# Substitutions in an antibody Fv against ribosomal protein uS8

Our target was small ribosomal subunit protein uS8 from the Parcubacteria group: MTDPIADMLTRIKNAYAVKKETVSVPYSKFKYALAQVLGKEGFVMEVERKGRGVKRTIAIKLNYVEGEPAVTNFKRISKPGQRTYSGYSEISKHRRGRGMAILSTPQGLLTDKEARKNKIGGEILCEIW

Our starting Fv: VH: QVQLTESGPGLVAPSQSLSITCTVSGFDVVLYWVHWVRQPPGKGLEWLVVITALGSTYYNSALKSRLSISKDNSKSQVFLKMNSLQTDDTAMYYCARDTGNSYWGQGTTLTVSS VL: DIELTQSPATLSVTPGDSVSLSCRASQSVSDNLHWYQQKSHESPRLLIKYADQLESGIPSRFSGSGSGTDFTLSINSVETEDFGMYFCQQHYNAIVTFGGGTKLEIK

In silico complex, binder last:
Amino acid sequence: MTDPIADMLTRIKNAYAVKKETVSVPYSKFKYALAQVLGKEGFVMEVERKGRGVKRTIAIKLNYVEGEPAVTNFKRISKPGQRTYSGYSEISKHRRGRGMAILSTPQGLLTDKEARKNKIGGEILCEIW
Amino acid sequence: QVQLTESGPGLVAPSQSLSITCTVSGFDVVLYWVHWVRQPPGKGLEWLVVITALGSTYYNSALKSRLSISKDNSKSQVFLKMNSLQTDDTAMYYCARDTGNSYWGQGTTLTVSS
Amino acid sequence: DIELTQSPATLSVTPGDSVSLSCRASQSVSDNLHWYQQKSHESPRLLIKYADQLESGIPSRFSGSGSGTDFTLSINSVETEDFGMYFCQQHYNAIVTFGGGTKLEIK
């Protein structure tokens, strides 16, 4: 099935791989909210909506620290056809070392740290490192 | 301010299907989750189903085979369908956002009777 | 699904009494246990979230305690407006359940 979230993450990853300054993805409210979380956490820099109507896009400025991408990889977790709920205390069970997760929760999009603080579980959208 | 409003048929014959709508305002179903809960007359609350922001669904295991939920993000509406109704499905039906923060609709009554 | 068992089914008290209502989960829900009040012909109203956090606007005579599988809602000095049904609810995982309820009624 189609996975717009995976598409966005893949476009960002591919743009980093070729050292682009920006990447553009088709707009949706959900994707824009997710990109803003990525920006808040420093995985990208600027996130802007561009255009209007059905041609609207999200323009994402990539973040390079000392010439290196701020993101090594994304892992899409809860996808169409295989949605996975995780309790707040279980979010990082299988993740080792650094990185974070972003969740869709009843309270909106939260990082794993925010989900633990708010004691709320949800669907892990992706892991990022 | 957050509002949820249920609308449904009121009276349905046994073996038919229920279709009820939750219309919401004050929040965006694109980003938040919506639950359905019912309460038979004089009895307790029974959680039915949730639809997530991205359209995932989680069902009460005892009722899963008869329930479905969907939504229309552009209309800010969430739809509950229940098949093979029996008289013990008579209840008040509520939609709610985030059962931990207690945003509930006023409910709509369903009576299943011949 | 996680079952919640409330006891007693009915509590008959006089205004001014202090009471405790019990909720037991079939497995640990950590602190993901919430208490609702429901008066006749009204939607449920959240009282306590996450076992012991009083919801905004709820009188301080209400309190909650417990963790894991055993939880208690306490009402210090019951007032006439407190009579009605009380439900516990968990959302520890994606599937939500409610307890069967305790009816608080005037003796």
């Amino acid at each position: 099935m189609t996975d717009p979230i995976a598409d966005m993450l893949t476009r960002i990853k591919n743009a980093y791989a070729v050292k682009k300054e920006t990447v553009s993805v088709p707009y949706s409210k959900f994707k824009y909210a997710l990109a803003q979380v990525l920006g808040k956490e420093g995985f990208v820099m600027e996130v802007e909506r561009k255009g209007r109507g059905v041609k609207r896009t999200i323009a994402i400025k990539l973040n390079y620290v000392e010439g290196e991408p701020a993101v090594t990889n994304f892992k899409r977790i809860s996808k169409p056809g295989q949605r996975t709920y995780s309790g707040y205390s279980e979010i990082s069970k299988h993740r080792r070392g650094r990185g974070m997760a972003i969740l869709s929760t009843p309270q909106g999009l939260l990082t794993d740290k925010e989900a633990r603080k708010n004691k709320i579980g949800g669907e892990i959208l992706c892991e990022i490192w | 301010q957050v509002q949820l409003t249920e609308s449904g048929p009121g009276l349905v014959a046994p073996s038919q299907s229920l279709s009820i709508t939750c219309t919401v305002s004050g929040f965006d179903v694109v980003l938040y989750w919506v639950h359905w809960v019912r309460q038979p007359p004089g009895k307790g609350l029974e959680w039915l189903v949730v639809i997530t922001a991205l359209g995932s669904t989680y069902y009460n295991s005892a009722l899963k085979s008869r329930l479905s939920i969907s939504k229309d993000n552009s209309k800010s509406q969430v739809f509950l369908k229940m098949n093979s109704l029996q008289t013990d499905d008579t209840a008040m039906y509520y939609c709610a956002r985030d059962t931990g923060n207690s945003y509930w609709g006023q409910g709509t009554t369903l009576t299943v009777s011949s | 699904d996680i079952e919640l068992t409330q006891s007693p089914a009915t509590l008959s008290v006089t205004p001014g009494d202090s009471v405790s209502l019990s909720c037991r989960a079939s497995q640990s829900v950590s602190d993901n246990l919430h208490w609702y009040q429901q008066k006749s012909h009204e939607s449920p109203r959240l009282l306590i979230k996450y076992a012991d956090q009083l919801e905004s606007g709820i009188p301080s005579r209400f309190s909650g305690s417990g963790s894991g599988t055993d939880f208690t809602l306490s009402i210090n000095s019951v007032e006439t407006e407190d009579f009605g049904m009380y439900f516990c609810q968990q959302h520890y995982n994606a599937i939500v359940t409610f307890g069967g309820g305790t009816k608080l009624e005037i003796k």

In the starting complex, VH met the target's helical Ile5, Lys29, Phe30 and Ala33, the stretch from Ser104 to Gln107, and Arg83, Tyr85 and Glu123. VL reached Tyr85, Tyr88 and Lys119.

Nothing here was measured: every structure and binding effect was computed. Numbering runs sequentially along each chain. Binder residues carry VH or VL, and all others belong to the target. Each design was built on the best so far, the incumbent.

## VH p.Leu54Ile and VL p.Tyr92Leu

Between the incumbent and the design with VH p.Leu54Ile and VL p.Tyr92Leu, the better predicted binder was the incumbent, by far. In CDR-H2, VH Leu54 had rested against Ile5 and Phe30. Isoleucine kept Phe30 but traded Ile5 for Glu123 and Leu125. VL position 92 was peripheral before and after, so I would suspect VH, although the pair could not settle that.

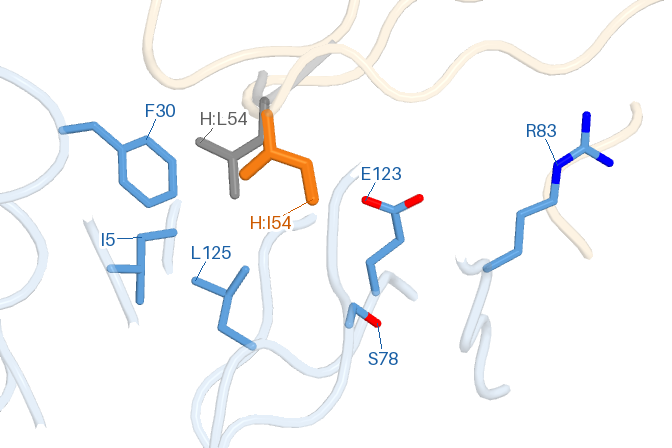
VH p.Leu54Ile, old side chain in gray and new in orange, with target Ile5, Phe30, Glu123 and Leu125 in blue. Dashes in these pictures mark polar contacts in a single prediction; the text goes by what most predictions agree on, which may be fewer bonds.

## VH p.Asp28Glu and VL p.Val29Ile

For VH p.Asp28Glu with VL p.Val29Ile, the model gave impaired binding. The longer acid in CDR-H1 preserved the salt bridge to Lys29, and VL position 29 had no consistent contact either way. The contacts left this loss unexplained.

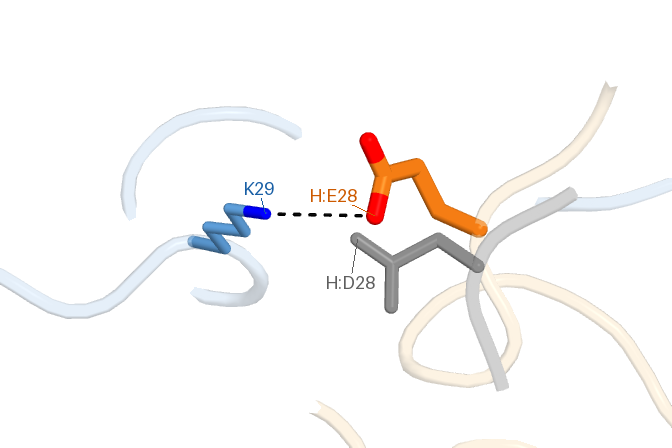
VH p.Asp28Glu with target Lys29.

## VH p.Leu54Ile

With VH p.Leu54Ile alone, predicted binding deteriorated sharply. Leucine had lain against Ile5 and Phe30, but this complex could not be modelled reliably enough to read new contacts. Isoleucine is just as hydrophobic but branches nearer the backbone, so shape probably mattered.

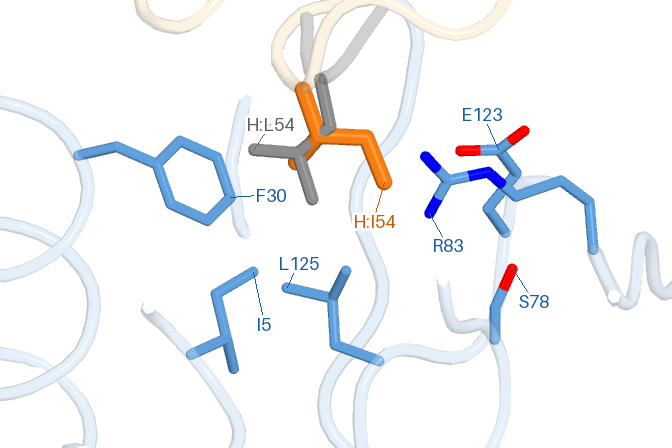
VH p.Leu54Ile with target Ile5, Phe30 and Arg83.

## VH p.Asn101Glu and VL p.Ser30Glu

The design with VH p.Asn101Glu and VL p.Ser30Glu performed better than the incumbent in the predictions, and replaced it. In CDR-H3, VH Asn101 had only grazed Gln107, whereas glutamate hydrogen-bonded to it. VL position 30 gave up its hydrogen bond to Tyr88 and merely brushed Tyr88 and Ser89. Glutamate's reach toward Gln107 may have helped, but neither substitution was tested alone.

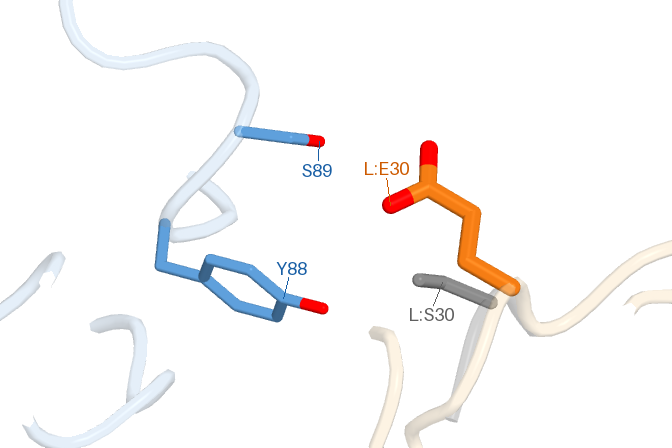
VL p.Ser30Glu with target Tyr88 and Ser89.

## VL p.Tyr50Leu

What VL p.Tyr50Leu did to predicted binding was improve it, and we carried it forward. The CDR-L2 tyrosine had hydrogen-bonded to the backbone of Asn118 and Lys119 while leaning on Lys119. Leucine kept only that nonpolar contact. Remember that lysine has a long hydrocarbon stem, which a compact aliphatic partner may have suited better.

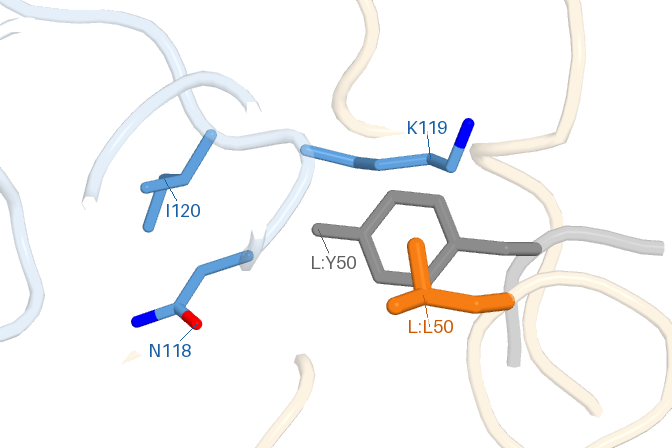
VL p.Tyr50Leu with target Asn118 and Lys119.

## VH p.Thr52Ser and VH p.Asp98Leu

Of the incumbent and the design with VH p.Thr52Ser and VH p.Asp98Leu, the new design was the better predicted binder, and it took over. VH position 52 skimmed Glu123 before and after. VH Asp98 had contacted Pro106 and hydrogen-bonded to Gln107, while leucine only brushed Pro106. Nearby, VH Thr99 settled against Pro106, and VH Ser56 left Arg83. Removing a charge beside the proline may have helped, but the two substitutions shared the credit.

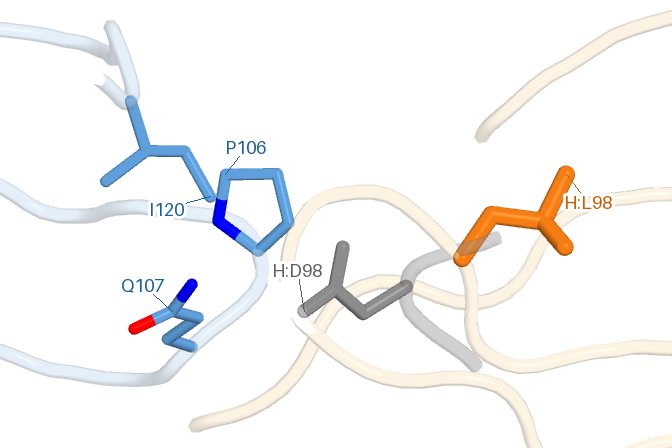
VH p.Asp98Leu with target Pro106 and Gln107.

## VH p.Tyr58Lys and VL p.Ala94Phe

The model's answer for VH p.Tyr58Lys with VL p.Ala94Phe was severely impaired binding. VH Lys58 stayed against Tyr85 but lacked tyrosine's hydrogen bond to Glu123. In CDR-L3, VL Phe94 extended beyond Tyr85 to Ser86, Gly121 and Gly122. VH Ser56 switched its hydrogen bond from Glu123 to Tyr85, VH Trp33 left Glu123, and VL Asn32 released the Lys119 backbone. The added contacts apparently could not repay a disturbed network.

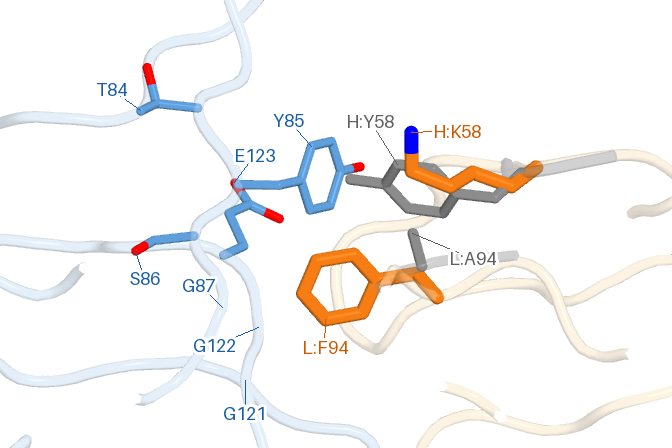
VH p.Tyr58Lys and VL p.Ala94Phe with target Tyr85, Ser86, Gly121, Gly122 and Glu123.

## VH p.Ala53Met and VH p.Thr99Gly

With VH p.Ala53Met and VH p.Thr99Gly, computed binding fell below the incumbent's. Where alanine had grazed Phe30 and Ser104, methionine pressed against both and reached Gly108 and Leu109. VH Gly99 kept the backbone hydrogen bond to Gln107 but lost Pro106, which VL His91 picked up. Either crowding from methionine or a loosened CDR-H3 could have been responsible.

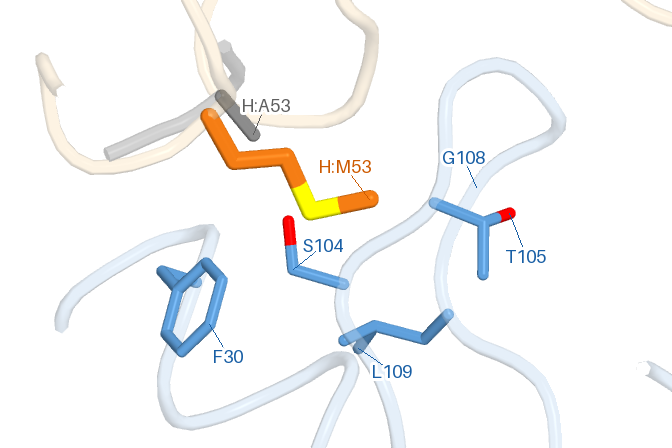
VH p.Ala53Met with target Phe30, Ser104, Gly108 and Leu109.

## VH p.Tyr58Leu

In the predictions, VH p.Tyr58Leu performed worse than the incumbent. Leucine still met Tyr85 but had no hydroxyl to offer Glu123. Notice that VH Trp33 and VH Ser56 also lost Glu123, just as in the lysine design. I would infer that the tyrosine organized its neighbors around that acid.

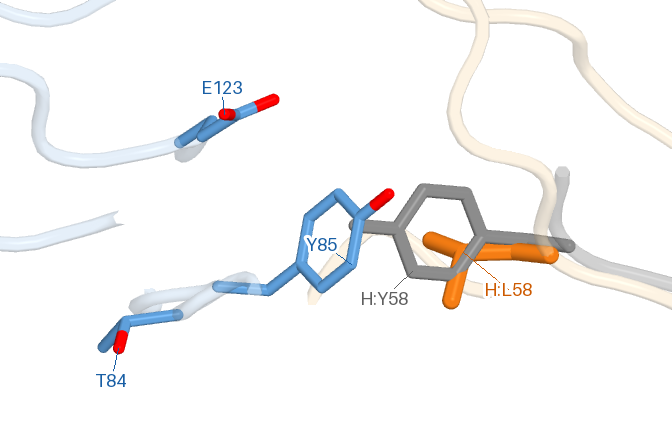
VH p.Tyr58Leu with target Tyr85 and Glu123.

## VH p.Leu54Val and VH p.Ser56Leu

Together, VH p.Leu54Val and VH p.Ser56Leu greatly reduced predicted binding. By now VH Leu54 spanned Ile5, Phe30 and Arg83, and the shorter valine held only Phe30. VH Leu56 lay against Arg83 and Glu123 without serine's hydrogen bond to the latter. Lost reach and a nonpolar group beside a carboxylate were both plausible costs.

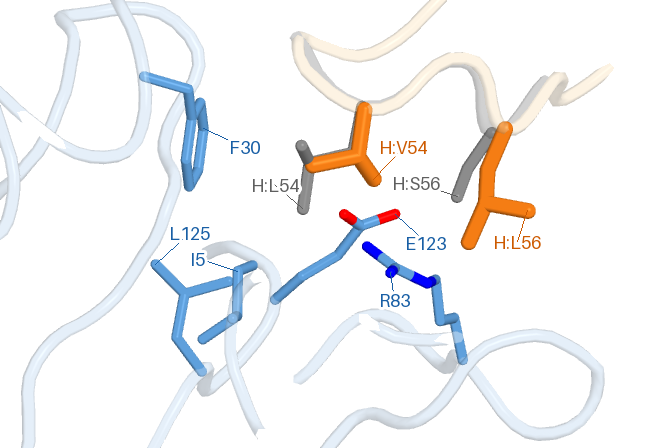
VH p.Leu54Val and VH p.Ser56Leu with target Ile5, Phe30, Arg83 and Glu123.

## VH p.Asp28Phe and VH p.Leu54Arg

Set against the design with VH p.Asp28Phe and VH p.Leu54Arg, the incumbent remained the better predicted binder. Phenylalanine replaced the Lys29 salt bridge with nonpolar contact. VH Arg54 retained leucine's partners and added a backbone hydrogen bond with Arg83, but brought the positive charges close together. VH Thr99 also lost Pro106. Electrostatics may have suffered at both substituted positions.

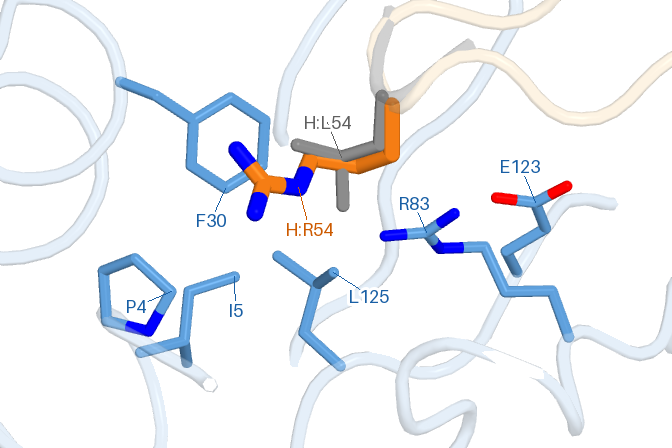
VH p.Leu54Arg with target Ile5, Phe30 and Arg83.

## VH p.Val30Leu and VH p.Leu54Ala

For VH p.Val30Leu with VH p.Leu54Ala, the model returned much weaker binding. VH Leu30 kept Lys29 but lost Phe30, and VH Ala54 kept only Arg83. VH Ser56 gained a hydrogen bond to Arg83, while VL Asn32 lost its bond to Lys119. Both substitutions withdrew from Phe30, probably leaving that hydrophobic patch poorly covered.

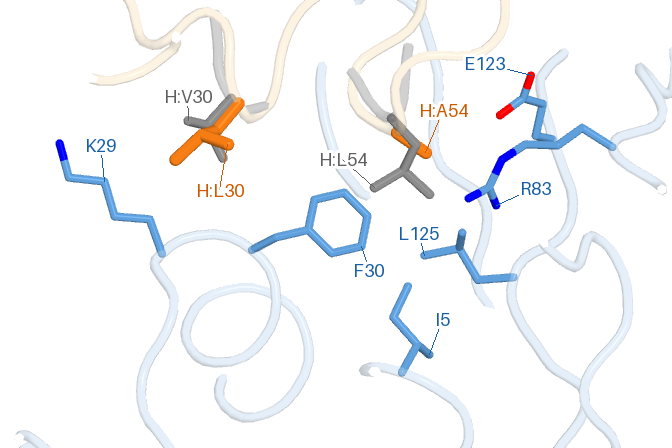
VH p.Val30Leu and VH p.Leu54Ala with target Ile5, Lys29, Phe30 and Arg83.

## VH p.Leu54Phe

With VH p.Leu54Phe alone, predicted binding deteriorated. The ring retained Ile5, Phe30 and Arg83 and added Leu125, yet VH Thr99 came away from Pro106. Perhaps the extra bulk shifted how the Fv sat, at a cost to another loop.

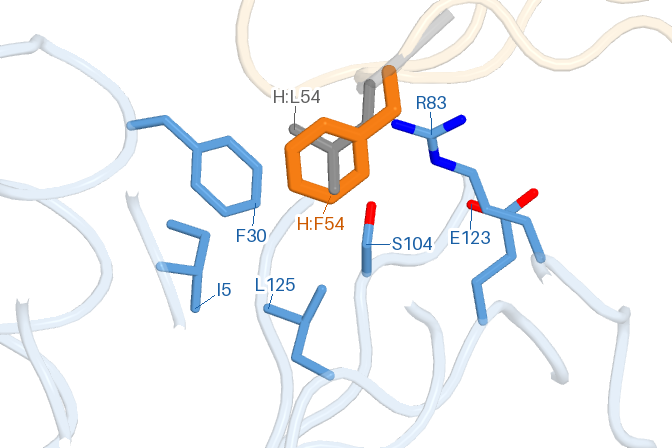
VH p.Leu54Phe with target Ile5, Phe30, Arg83 and Leu125.

## VL p.Ala94Gly

VL p.Ala94Gly performed on par with the incumbent in the predictions and was not adopted. Without the methyl group, contact with Tyr85 became marginal, while VH Ser56 regained Arg83. That methyl seemed to contribute little.

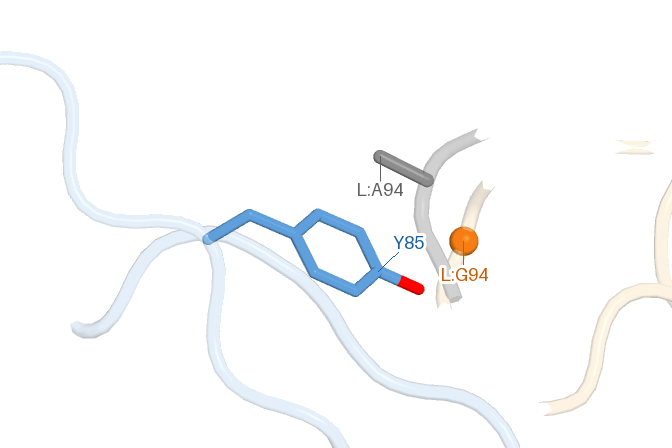
VL p.Ala94Gly with target Tyr85.

## VH p.Tyr32Gln and VL p.Asn32Trp

The effect of VH p.Tyr32Gln with VL p.Asn32Trp was a steep drop in computed binding. VH Tyr32 had covered Gln107 and Gly108, which glutamine only skimmed. VL Trp32 spread across Gly87, Tyr88 and Lys119 through Gly121, but forfeited asparagine's hydrogen bond to the Lys119 backbone. The bonds from VH Trp33 to Ser104 and from VL Glu30 to Tyr88, present in this incumbent, also vanished. The broader contact apparently did not compensate.

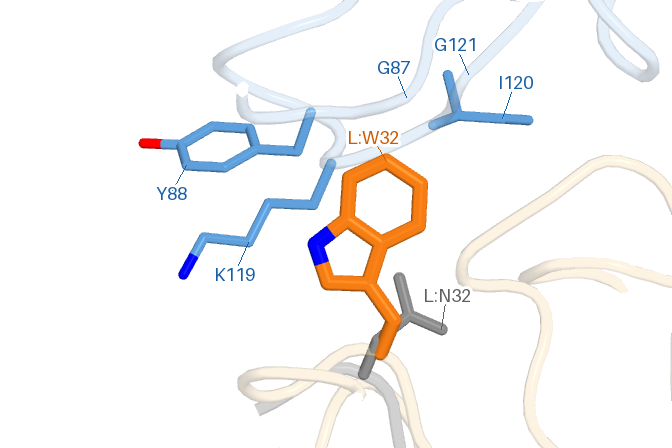
VL p.Asn32Trp with target Gly87, Tyr88, Lys119, Ile120 and Gly121.

## VH p.Tyr32Ser and VH p.Tyr58Glu

Between the incumbent and the design with VH p.Tyr32Ser and VH p.Tyr58Glu, the predictions strongly favored the incumbent. The tyrosines had engaged Gln107 and Gly108, and Tyr85 and Glu123, respectively; neither replacement held a lasting contact. Hydrogen bonds to Ser104, Gln107 and Lys119 disappeared elsewhere. Serine was probably too short, and glutamate may have been repelled by Glu123.

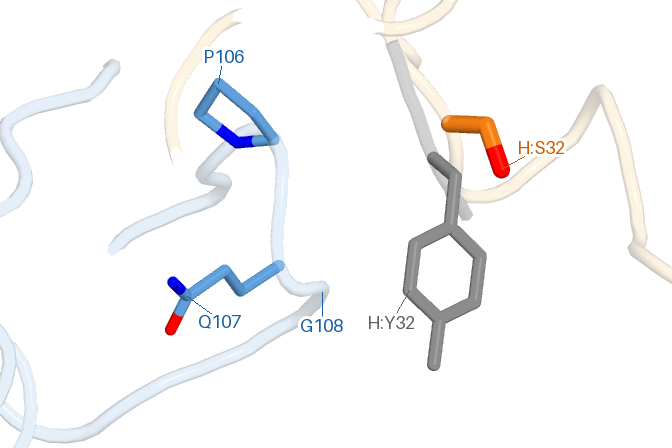
VH p.Tyr32Ser with target Pro106, Gln107 and Gly108.

## VH p.Tyr32Arg and VH p.Leu54Phe

For VH p.Tyr32Arg with VH p.Leu54Phe, modelled binding was impaired. Arginine kept Gln107 but lost Gly108. Phenylalanine kept Phe30 and Arg83 and gained a backbone hydrogen bond with Arg83, but lost Ile5. It had already been unfavorable alone, so arginine's share was unclear. Still, VH Trp33 lost its bond to Ser104 whenever VH Tyr32 was replaced, suggesting that the tyrosine helped position it.

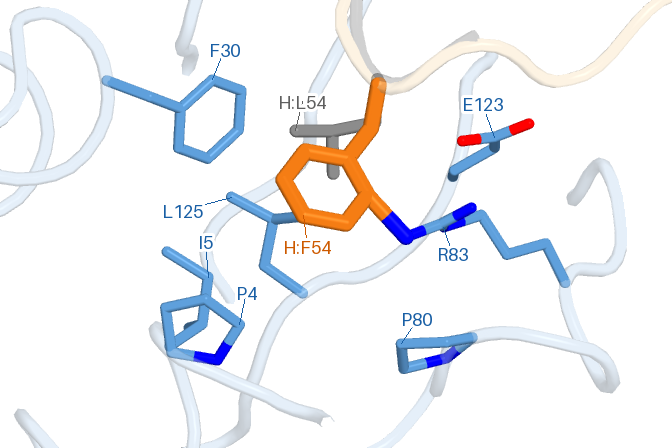
VH p.Leu54Phe with target Ile5, Phe30 and Arg83.

## The resulting Fv and what the predictions favored

The best design overall carried VH p.Thr52Ser, VH p.Asp98Leu, VH p.Asn101Glu, VL p.Ser30Glu and VL p.Tyr50Leu. It was predicted to bind far better than the start, with a confidently modelled interface.

Its sequence: VH: QVQLTESGPGLVAPSQSLSITCTVSGFDVVLYWVHWVRQPPGKGLEWLVVISALGSTYYNSALKSRLSISKDNSKSQVFLKMNSLQTDDTAMYYCARLTGESYWGQGTTLTVSS VL: DIELTQSPATLSVTPGDSVSLSCRASQSVEDNLHWYQQKSHESPRLLIKLADQLESGIPSRFSGSGSGTDFTLSINSVETEDFGMYFCQQHYNAIVTFGGGTKLEIK

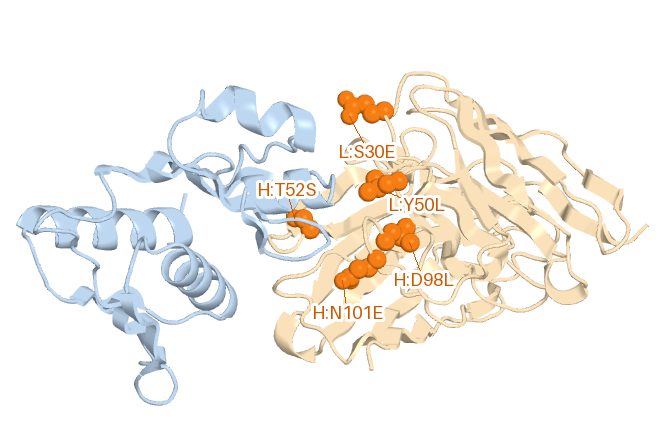
The whole final complex, target in pale blue and binder in pale orange, with side chains that differ from the start as orange spheres.

So what did this target want? The predictions favored hydrophobic cover for Phe30, from VH Val30, VH Leu31 and VH Leu54. That last leucine also reached Ile5 and Arg83, and no design that replaced it matched it. In the center, they favored aromatics with hydrogen-bonding groups: VH Tyr58 joining VH Ser56 at Glu123, and VH Tyr32 over Gln107 and Gly108. VH Trp33, never substituted, anchored on Ser104 and Thr105.

Around that core, the favored design paired VH Asp28 with Lys29, VH Thr99 with Pro106 and Gln107, and VL Glu30 with Tyr88. Lys119 had an acid in VL Asp31, a backbone partner in VL Asn32 and an aliphatic neighbor in VL Leu50, the only gain traced to a single substitution.

The predictions argued against branching next to the backbone or an aromatic ring at VH position 54, and against losing the Glu123 hydrogen bonds. Less firmly, since these came in pairs, they disfavored like charges beside Arg83 or Glu123, and bulk at VH position 53 or VL positions 32 and 94, even when it added contacts.